# Nanobody design against bacterial ribosomal protein uL24

The target was the bacterial large ribosomal subunit protein uL24: MAKAKVHVKKGDTVMVISGKSAGKKGKVLEVMPKEGRLVVEGANIAKRHTRPTQKMPQGGIVEKEAPMAGSNVMIFCPKCNAPRRINKEKVTAGGREKRIRVCNKCGEAFDK

Starting nanobody (both chains numbered sequentially, without an antibody scheme): QVQLVESGGGLVQPGRSLRLSCAASGYTGSFVFMAWYRQAPGKQRELVASILRGGSTDYADSVKGRFTISRDNGKNTVYLQMNSLKPEDTAVYYCNVQPPEYWGQGTQVTVSS

Modelled complex:
């Protein structure tokens, strides 16, 4: 089963490389693997009309990050200070195989 | 030919500290994963601590707060600072690096009155 339609994970720092938000760098807030989309902090801001509630009885317009295609971002490598592709390295830790995401240029690990 | 050289083991009293080192010779690359395992007599080898290239660490529950793993990226060397040692920490300690996977020969740590 192809589990990862999106090459990055919640909490990763990414740079938007195409689209309206190109050049923005931010943290991944949410990943939507089925749709191949994600939400990046500070990117793809859209205005949304809110319904009246007891806390906000007038309703209003809020600005919020909208989903964008995973193909529009690359993971940001802090050592290279640049957007990079991800390689995966297999390691065995405590008897379990793990796939560690690493920078394709410098080899820094992106996983925790 | 790659060789891992462990050092820093020994006999110490409970409550004391030791610092283990493991240097990879004959390797010019950098390992993604470096770790310390230990094996007490009659027991299975267990992962004690690990560190990724980038600084992320993980520890066995039995050593959290007492042991600290670190690495020197330029020297292909991994360290284990072992504080507040207990008799239960007595074991042969092995360093492990990946990829490729290499193991050290082990260094004895004995904690005894």

All structures and effects on binding reported here were computed, not measured.

## Round 1

V32D and F33Q changed CDR1, and N96T changed CDR3. Val32 had packed against the target's Glu89, Ile100 and Val102, and Phe33 against its Val91 and Ala93, while Asn96 only grazed its Thr92.

For these mutations, predicted binding was much lower. No reliable complex emerged. Polar side chains probably suited this largely hydrophobic strand surface poorly, and Asp32 may have repelled the target's Glu89.

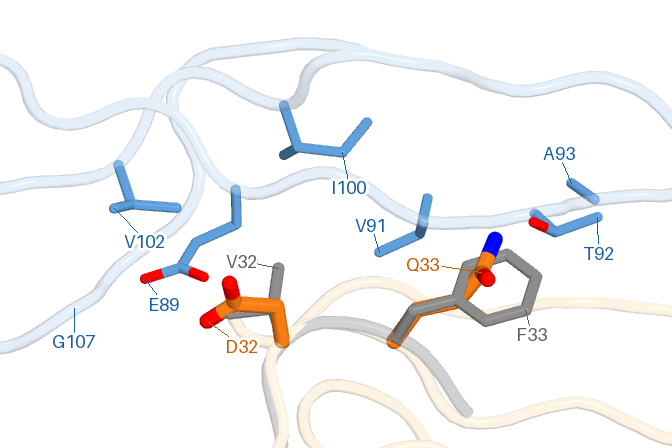
V32D and F33Q overlaid on the parent pose near target Glu89, Val91 and Ile100, with old side chains gray, new ones orange and target residues blue. These views use one predicted model apiece and draw its polar contacts as dashes; the text counts only contacts that most of the models share.

## Round 2

L52F replaced a CDR2 leucine resting on the target's Ala109. Q98Y replaced a CDR3 glutamine that packed against target Val91 and Thr92 and hydrogen-bonded to the Thr92 backbone.

With both mutations, engagement was expected to be severely impaired. The binder could not be placed confidently, perhaps because the rings crowded the interface or the glutamine's bond was lost.

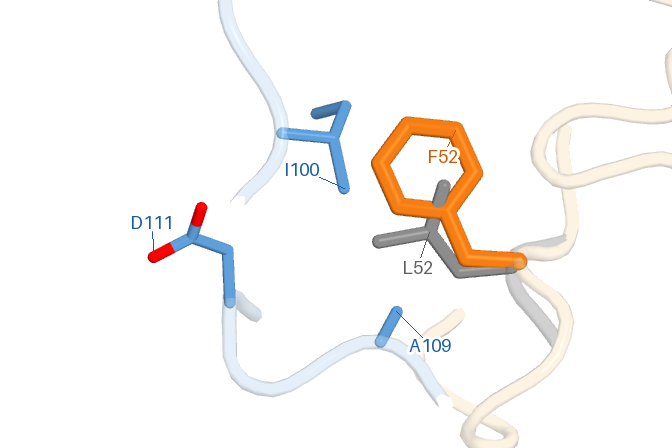
L52F overlaid on the parent pose near target Ile100, Ala109 and Asp111.

## Round 3

N96A, Q98V and P99G all fell in CDR3. The original residues had, respectively, brushed the target's Thr92, bonded to its backbone, and packed against target Glu89.

When these were applied, modelled binding went down sharply. The pose became uncertain. Valine has no side-chain group for hydrogen bonding, and glycine may have loosened a loop that proline had stiffened.

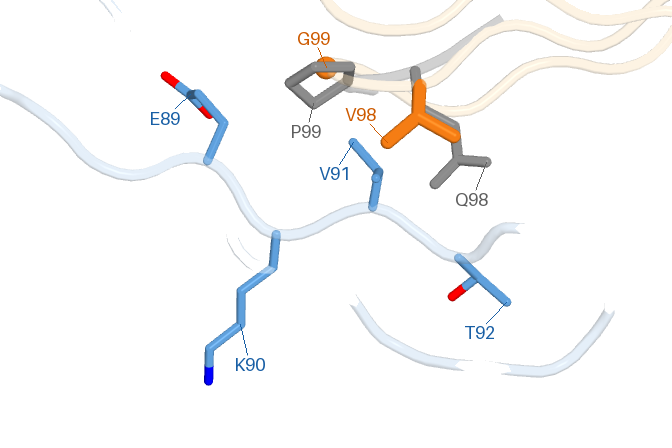
Q98V and P99G overlaid on the parent pose beside target Glu89 to Thr92.

## Round 4

F33I, R53L and P99I touched all three CDRs. Phe33 had covered the target's Val91 and Ala93, and Pro99 its Glu89. Arg53 had packed on target Gly107 and bonded to the Cys106 backbone, with a further main-chain bond to Ala109.

For this combination, computed binding was far lower. No convincing arrangement was found. Aliphatic residues could supply neither arginine's side-chain bond nor phenylalanine's flat face, and either loss may have mattered.

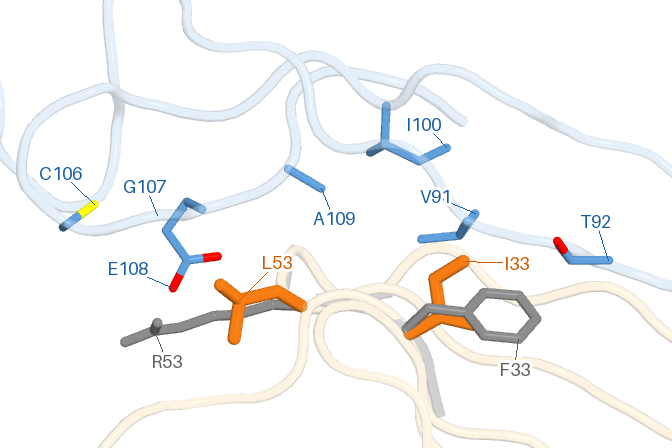
R53L and F33I overlaid on the parent pose near target Val91 and Cys106 to Ala109.

## Round 5

L52I and S56E altered CDR2, where Leu52 had contacted the target's Ala109 and Ser56 its terminal Lys112.

With this pair, predicted engagement was impaired. Ile52 packed on target Ile100 instead of Ala109, while Glu56 stayed against Lys112 without a salt bridge appearing. The shifted packing, or an acid near target Asp111, may have been responsible.

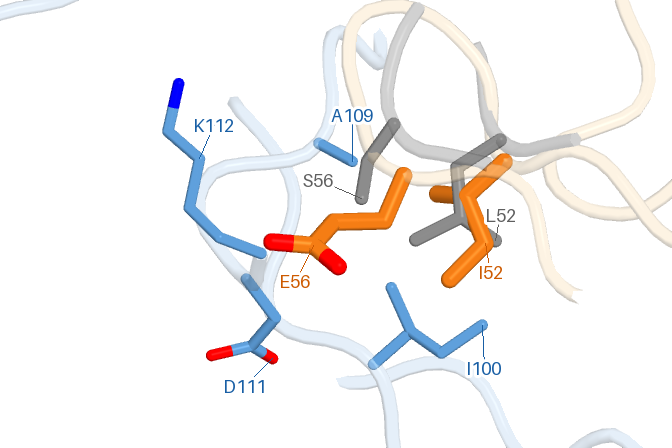
L52I and S56E with target Ile100, Ala109, Asp111 and Lys112.

## Round 6

F33Y added a hydroxyl to the ring lying on the target's Val91 and Ala93. Q98G removed the side chain that bonded to the target's Thr92 backbone.

Once these were made, binding was predicted to drop steeply. The model gave no dependable pose. Glycine sacrificed both packing and a hydrogen bond, a plausible cause, although the tyrosine was not tested separately.

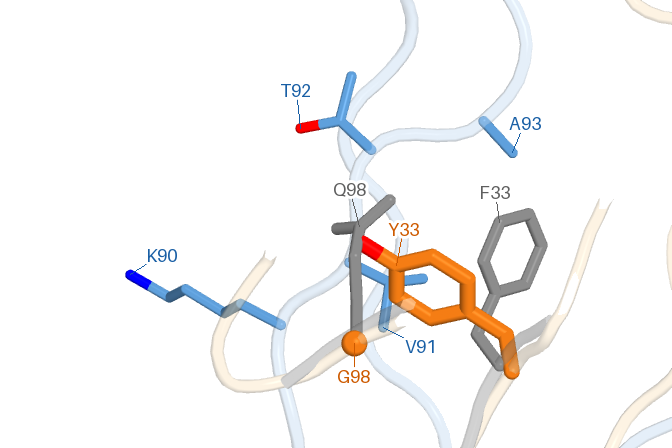
F33Y and Q98G overlaid on the parent pose beside target Lys90 to Ala93.

## Round 7

V32L enlarged the residue on the target's Glu89, Ile100 and Val102. R53K replaced the arginine bonded to the backbone of target Cys106 and Ala109.

For these two, modelled binding was lower. Leu32 kept all of valine's partners, but Lys53 only skimmed target Cys106 to Glu108. The binder's Leu52 also left Ala109, although its Ser56 gained a bond to the target's Lys112 backbone. Positive charge at position 53 apparently could not substitute for the lost hydrogen bonds.

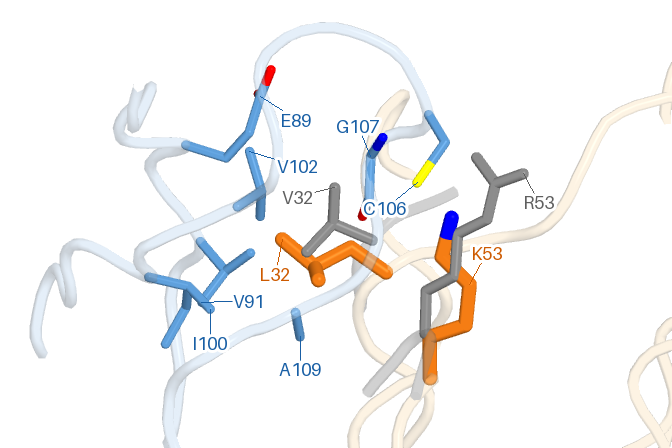
V32L and R53K with target Glu89, Ile100, Val102, Cys106 and Ala109.

## Round 8

L52A, R53Y and S56T remodelled CDR2. Leu52 had packed on the target's Ala109, Arg53 had bonded to the backbone of that loop, and Ser56 had touched target Lys112.

With all three, expected engagement was greatly impaired. No trustworthy complex formed. Shrinking one side chain while making its neighbor aromatic may have spoiled the fit to the loop.

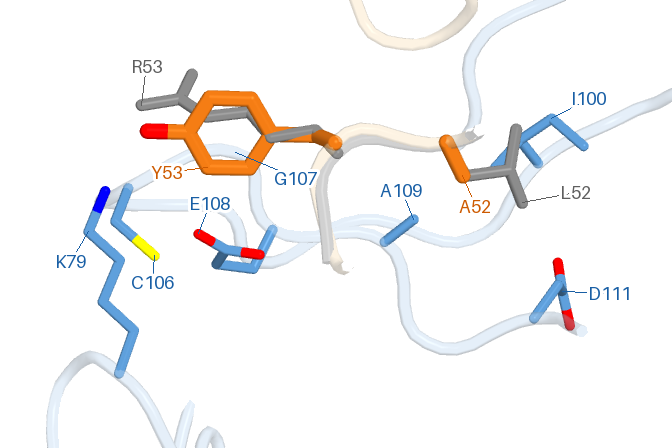
R53Y and L52A overlaid on the parent pose near target Ile100 and Cys106 to Ala109.

## Round 9

G54S added a side chain in CDR2, where glycine had scarcely reached the target's Glu108. P99S replaced the proline against target Glu89.

When both were introduced, computed binding went down. Ser54 packed on target Ala109 and Ser99 hydrogen-bonded to Glu89, but the binder's Arg53 lost its bond to target Cys106. That loss, or a more flexible CDR3, may have outweighed the gains.

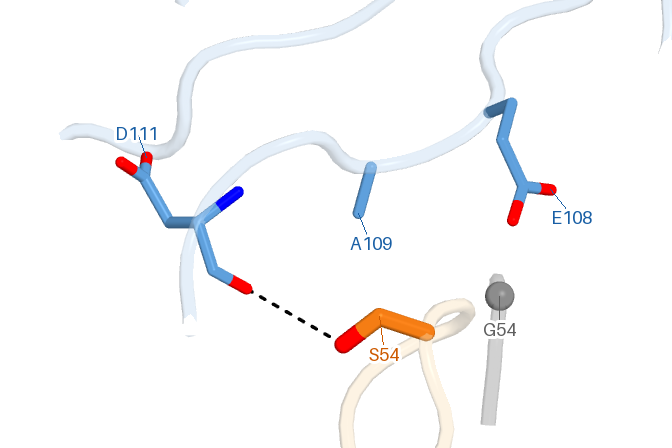
G54S with target Glu108, Ala109 and Asp111.

## Round 10

F33G removed the ring on the target's Val91 and Ala93. R53K and G54A changed the arginine bonded to target Cys106 and Ala109 and the glycine near Glu108.

For this set, predicted binding was much lower. The binder had no well-defined position. Losing the ring probably left a gap, and Lys53 had already made poor contact in round 7.

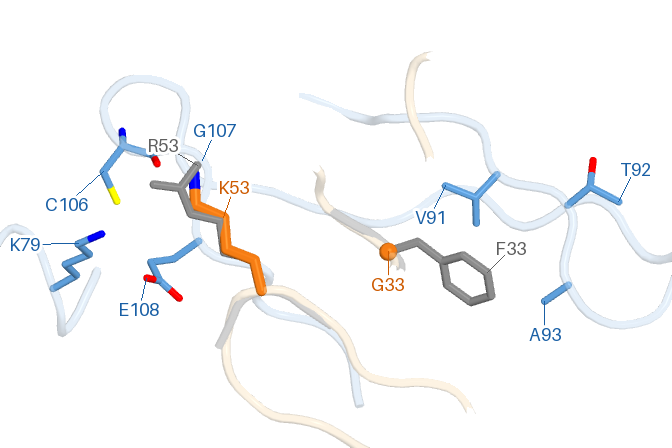
R53K and F33G overlaid on the parent pose near target Val91, Ala93 and Cys106 to Glu108.

## Round 11

V32I changed the residue on the target's Glu89, Ile100 and Val102. R53N shortened the one bonded to target Cys106 and Ala109, and S56K lengthened the one against Lys112.

With these mutations, engagement was predicted to be enhanced, and the variant became the parent sequence. Ile32 kept the same partners. Asn53 bonded to the backbone of target Gly107 and Ala109 and packed on Glu108, while Lys56 contacted both Asp111 and Lys112. A short amide seemed to suit the exposed backbone, and lysine may have complemented the nearby acid, but no mutation could be credited alone.

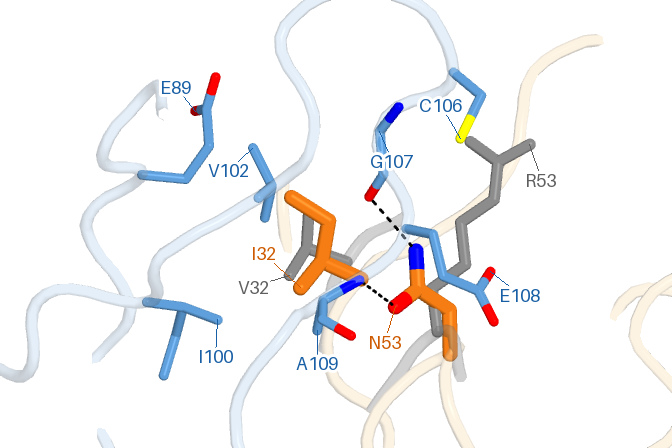
R53N and V32I with target Glu89, Ile100, Val102 and Gly107 to Ala109.

## Round 12

I32R and K56Q were made in the new parent sequence, where Ile32 lay on the target's Glu89, Ile100 and Val102, and Lys56 on its Asp111 and Lys112.

After these substitutions, modelled binding fell sharply. No credible pose remained. Although target Glu89 offered an opposite charge, arginine was probably too long and polar for the hydrophobic residues beside it. Removing the charge at position 56 may also have contributed.

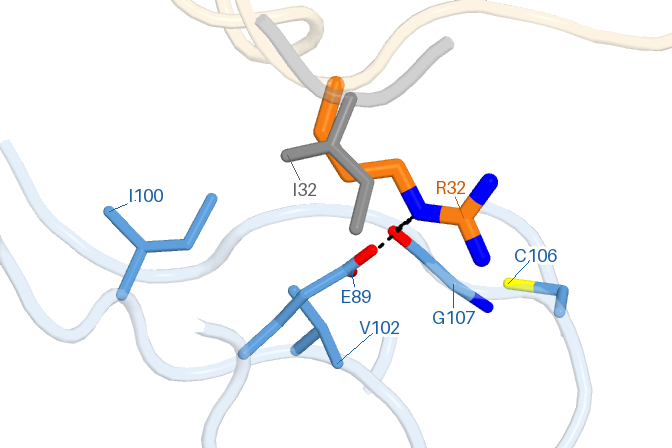
I32R with target Glu89, Ile100 and Val102.

## Round 13

I32L swapped isomers against the target's Glu89, Ile100 and Val102. G54N replaced a glycine that only lightly touched target Glu108 and Ala109.

For this pair, computed binding was higher, and both mutations joined the parent sequence. Leu32 retained the same contacts. Asn54 packed on target Glu108 and Ala109 and bonded to the backbone of Ala109 and Asp111. These bonds probably outweighed two lost contacts, from binder Leu52 to target Ile100 and binder Lys56 to target Asp111, though leucine's share was not isolated.

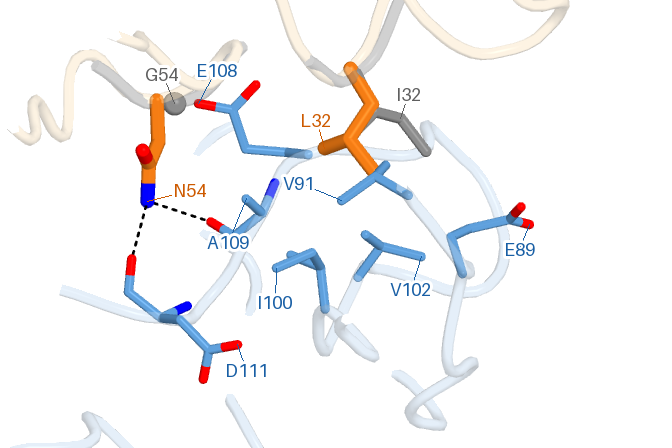
I32L and G54N with target Ile100, Val102, Glu108, Ala109 and Asp111.

## Round 14

N53R restored arginine where asparagine had bonded to the backbone of target Gly107 and Ala109. Q98F replaced the glutamine bonded to target Thr92.

With both in place, expected engagement was badly impaired. The complex could not be modelled with confidence. Arginine had been accommodated in the starting design, which cast suspicion on Phe98, whose ring could not replace the glutamine's hydrogen bond.

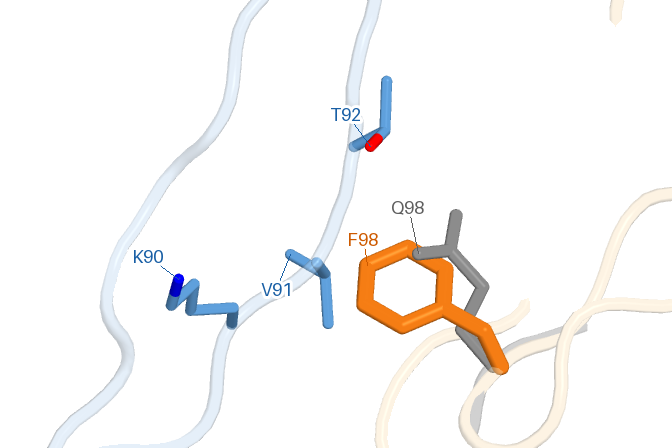
Q98F overlaid on the parent pose beside target Lys90, Val91 and Thr92.

## Round 15

L32V and N54G returned to the starting residues, replacing the leucine on target Glu89, Ile100 and Val102 and the asparagine bonded to Ala109 and Asp111. Q98G removed the glutamine on target Val91 and Thr92.

When these were applied, predicted binding went down steeply. The placement was unreliable. Val32 and Gly54 had been compatible with a confident pose before, so losing Gln98 probably compounded the loss of Asn54's bonds.

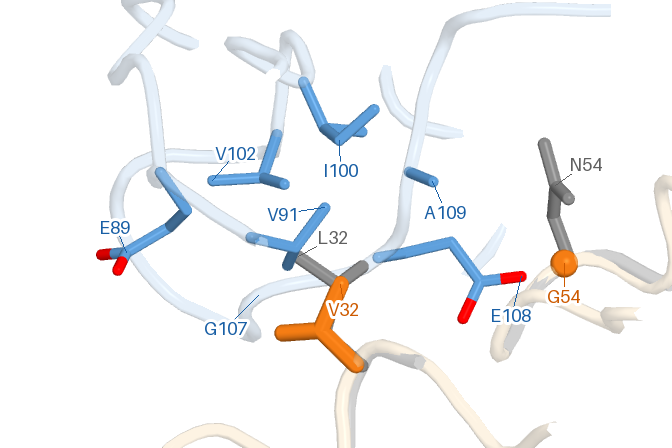
L32V and N54G overlaid on the parent pose near target Ile100, Val102, Glu108 and Ala109.

## Round 16

L32E, L52R and N54D introduced charges. Leu32 had packed on the target's Glu89, Ile100 and Val102, Leu52 on its Ala109, and Asn54 had bonded to its Ala109 and Asp111 backbone.

For these mutations, modelled binding was far lower. No clear pose was obtained. Two hydrophobic contacts became charged, and the new acids may have been repelled by target Glu89, Glu108 and Asp111.

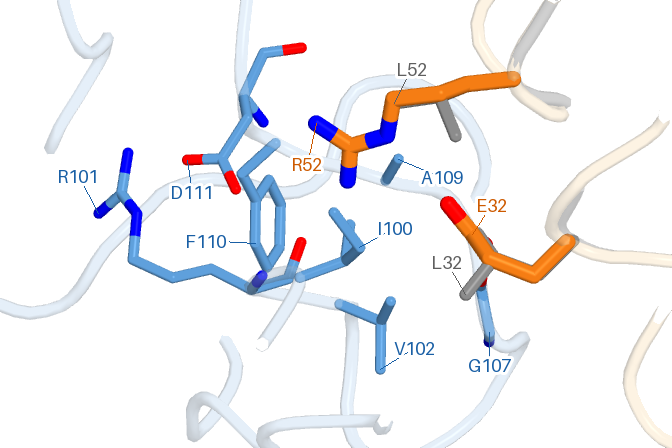
L32E and L52R overlaid on the parent pose near target Ile100, Val102, Ala109 and Asp111.

## What the predictions favored

The best design came from round 13 and carried V32L, R53N, G54N and S56K. It had a confidently modelled interface and better predicted binding than the starting nanobody.

Final sequence: QVQLVESGGGLVQPGRSLRLSCAASGYTGSFLFMAWYRQAPGKQRELVASILNNGKTDYADSVKGRFTISRDNGKNTVYLQMNSLKPEDTAVYYCNVQPPEYWGQGTQVTVSS

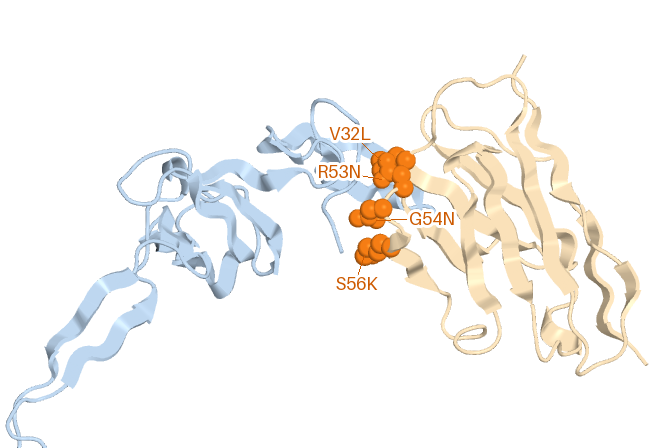
The final complex, with the target pale blue, the binder pale orange and side chains that differ from the start as orange spheres.

On the target's strands, the predictions favored a branched hydrophobic residue at binder position 32 against Ile100 and Val102, and Phe33 over Val91 and Ala93. The binder's Gln98 and framework Tyr37 bonded to the backbone of target Thr92 and Gly94, respectively, while framework Leu47 packed on Ala93 and Gly94. Neither framework residue was varied.

Along the target's C-terminal loop, the favored binder residues were Leu52 on Ala109, short neutral amides at 53 and 54 bonding to the backbone, and Lys56 beside Lys112.

The predictions argued against charge at binder position 32, lysine at 53, and replacing Phe33, Leu52, Gln98 or Pro99. Every round combined mutations, so these preferences for individual positions remained inferences.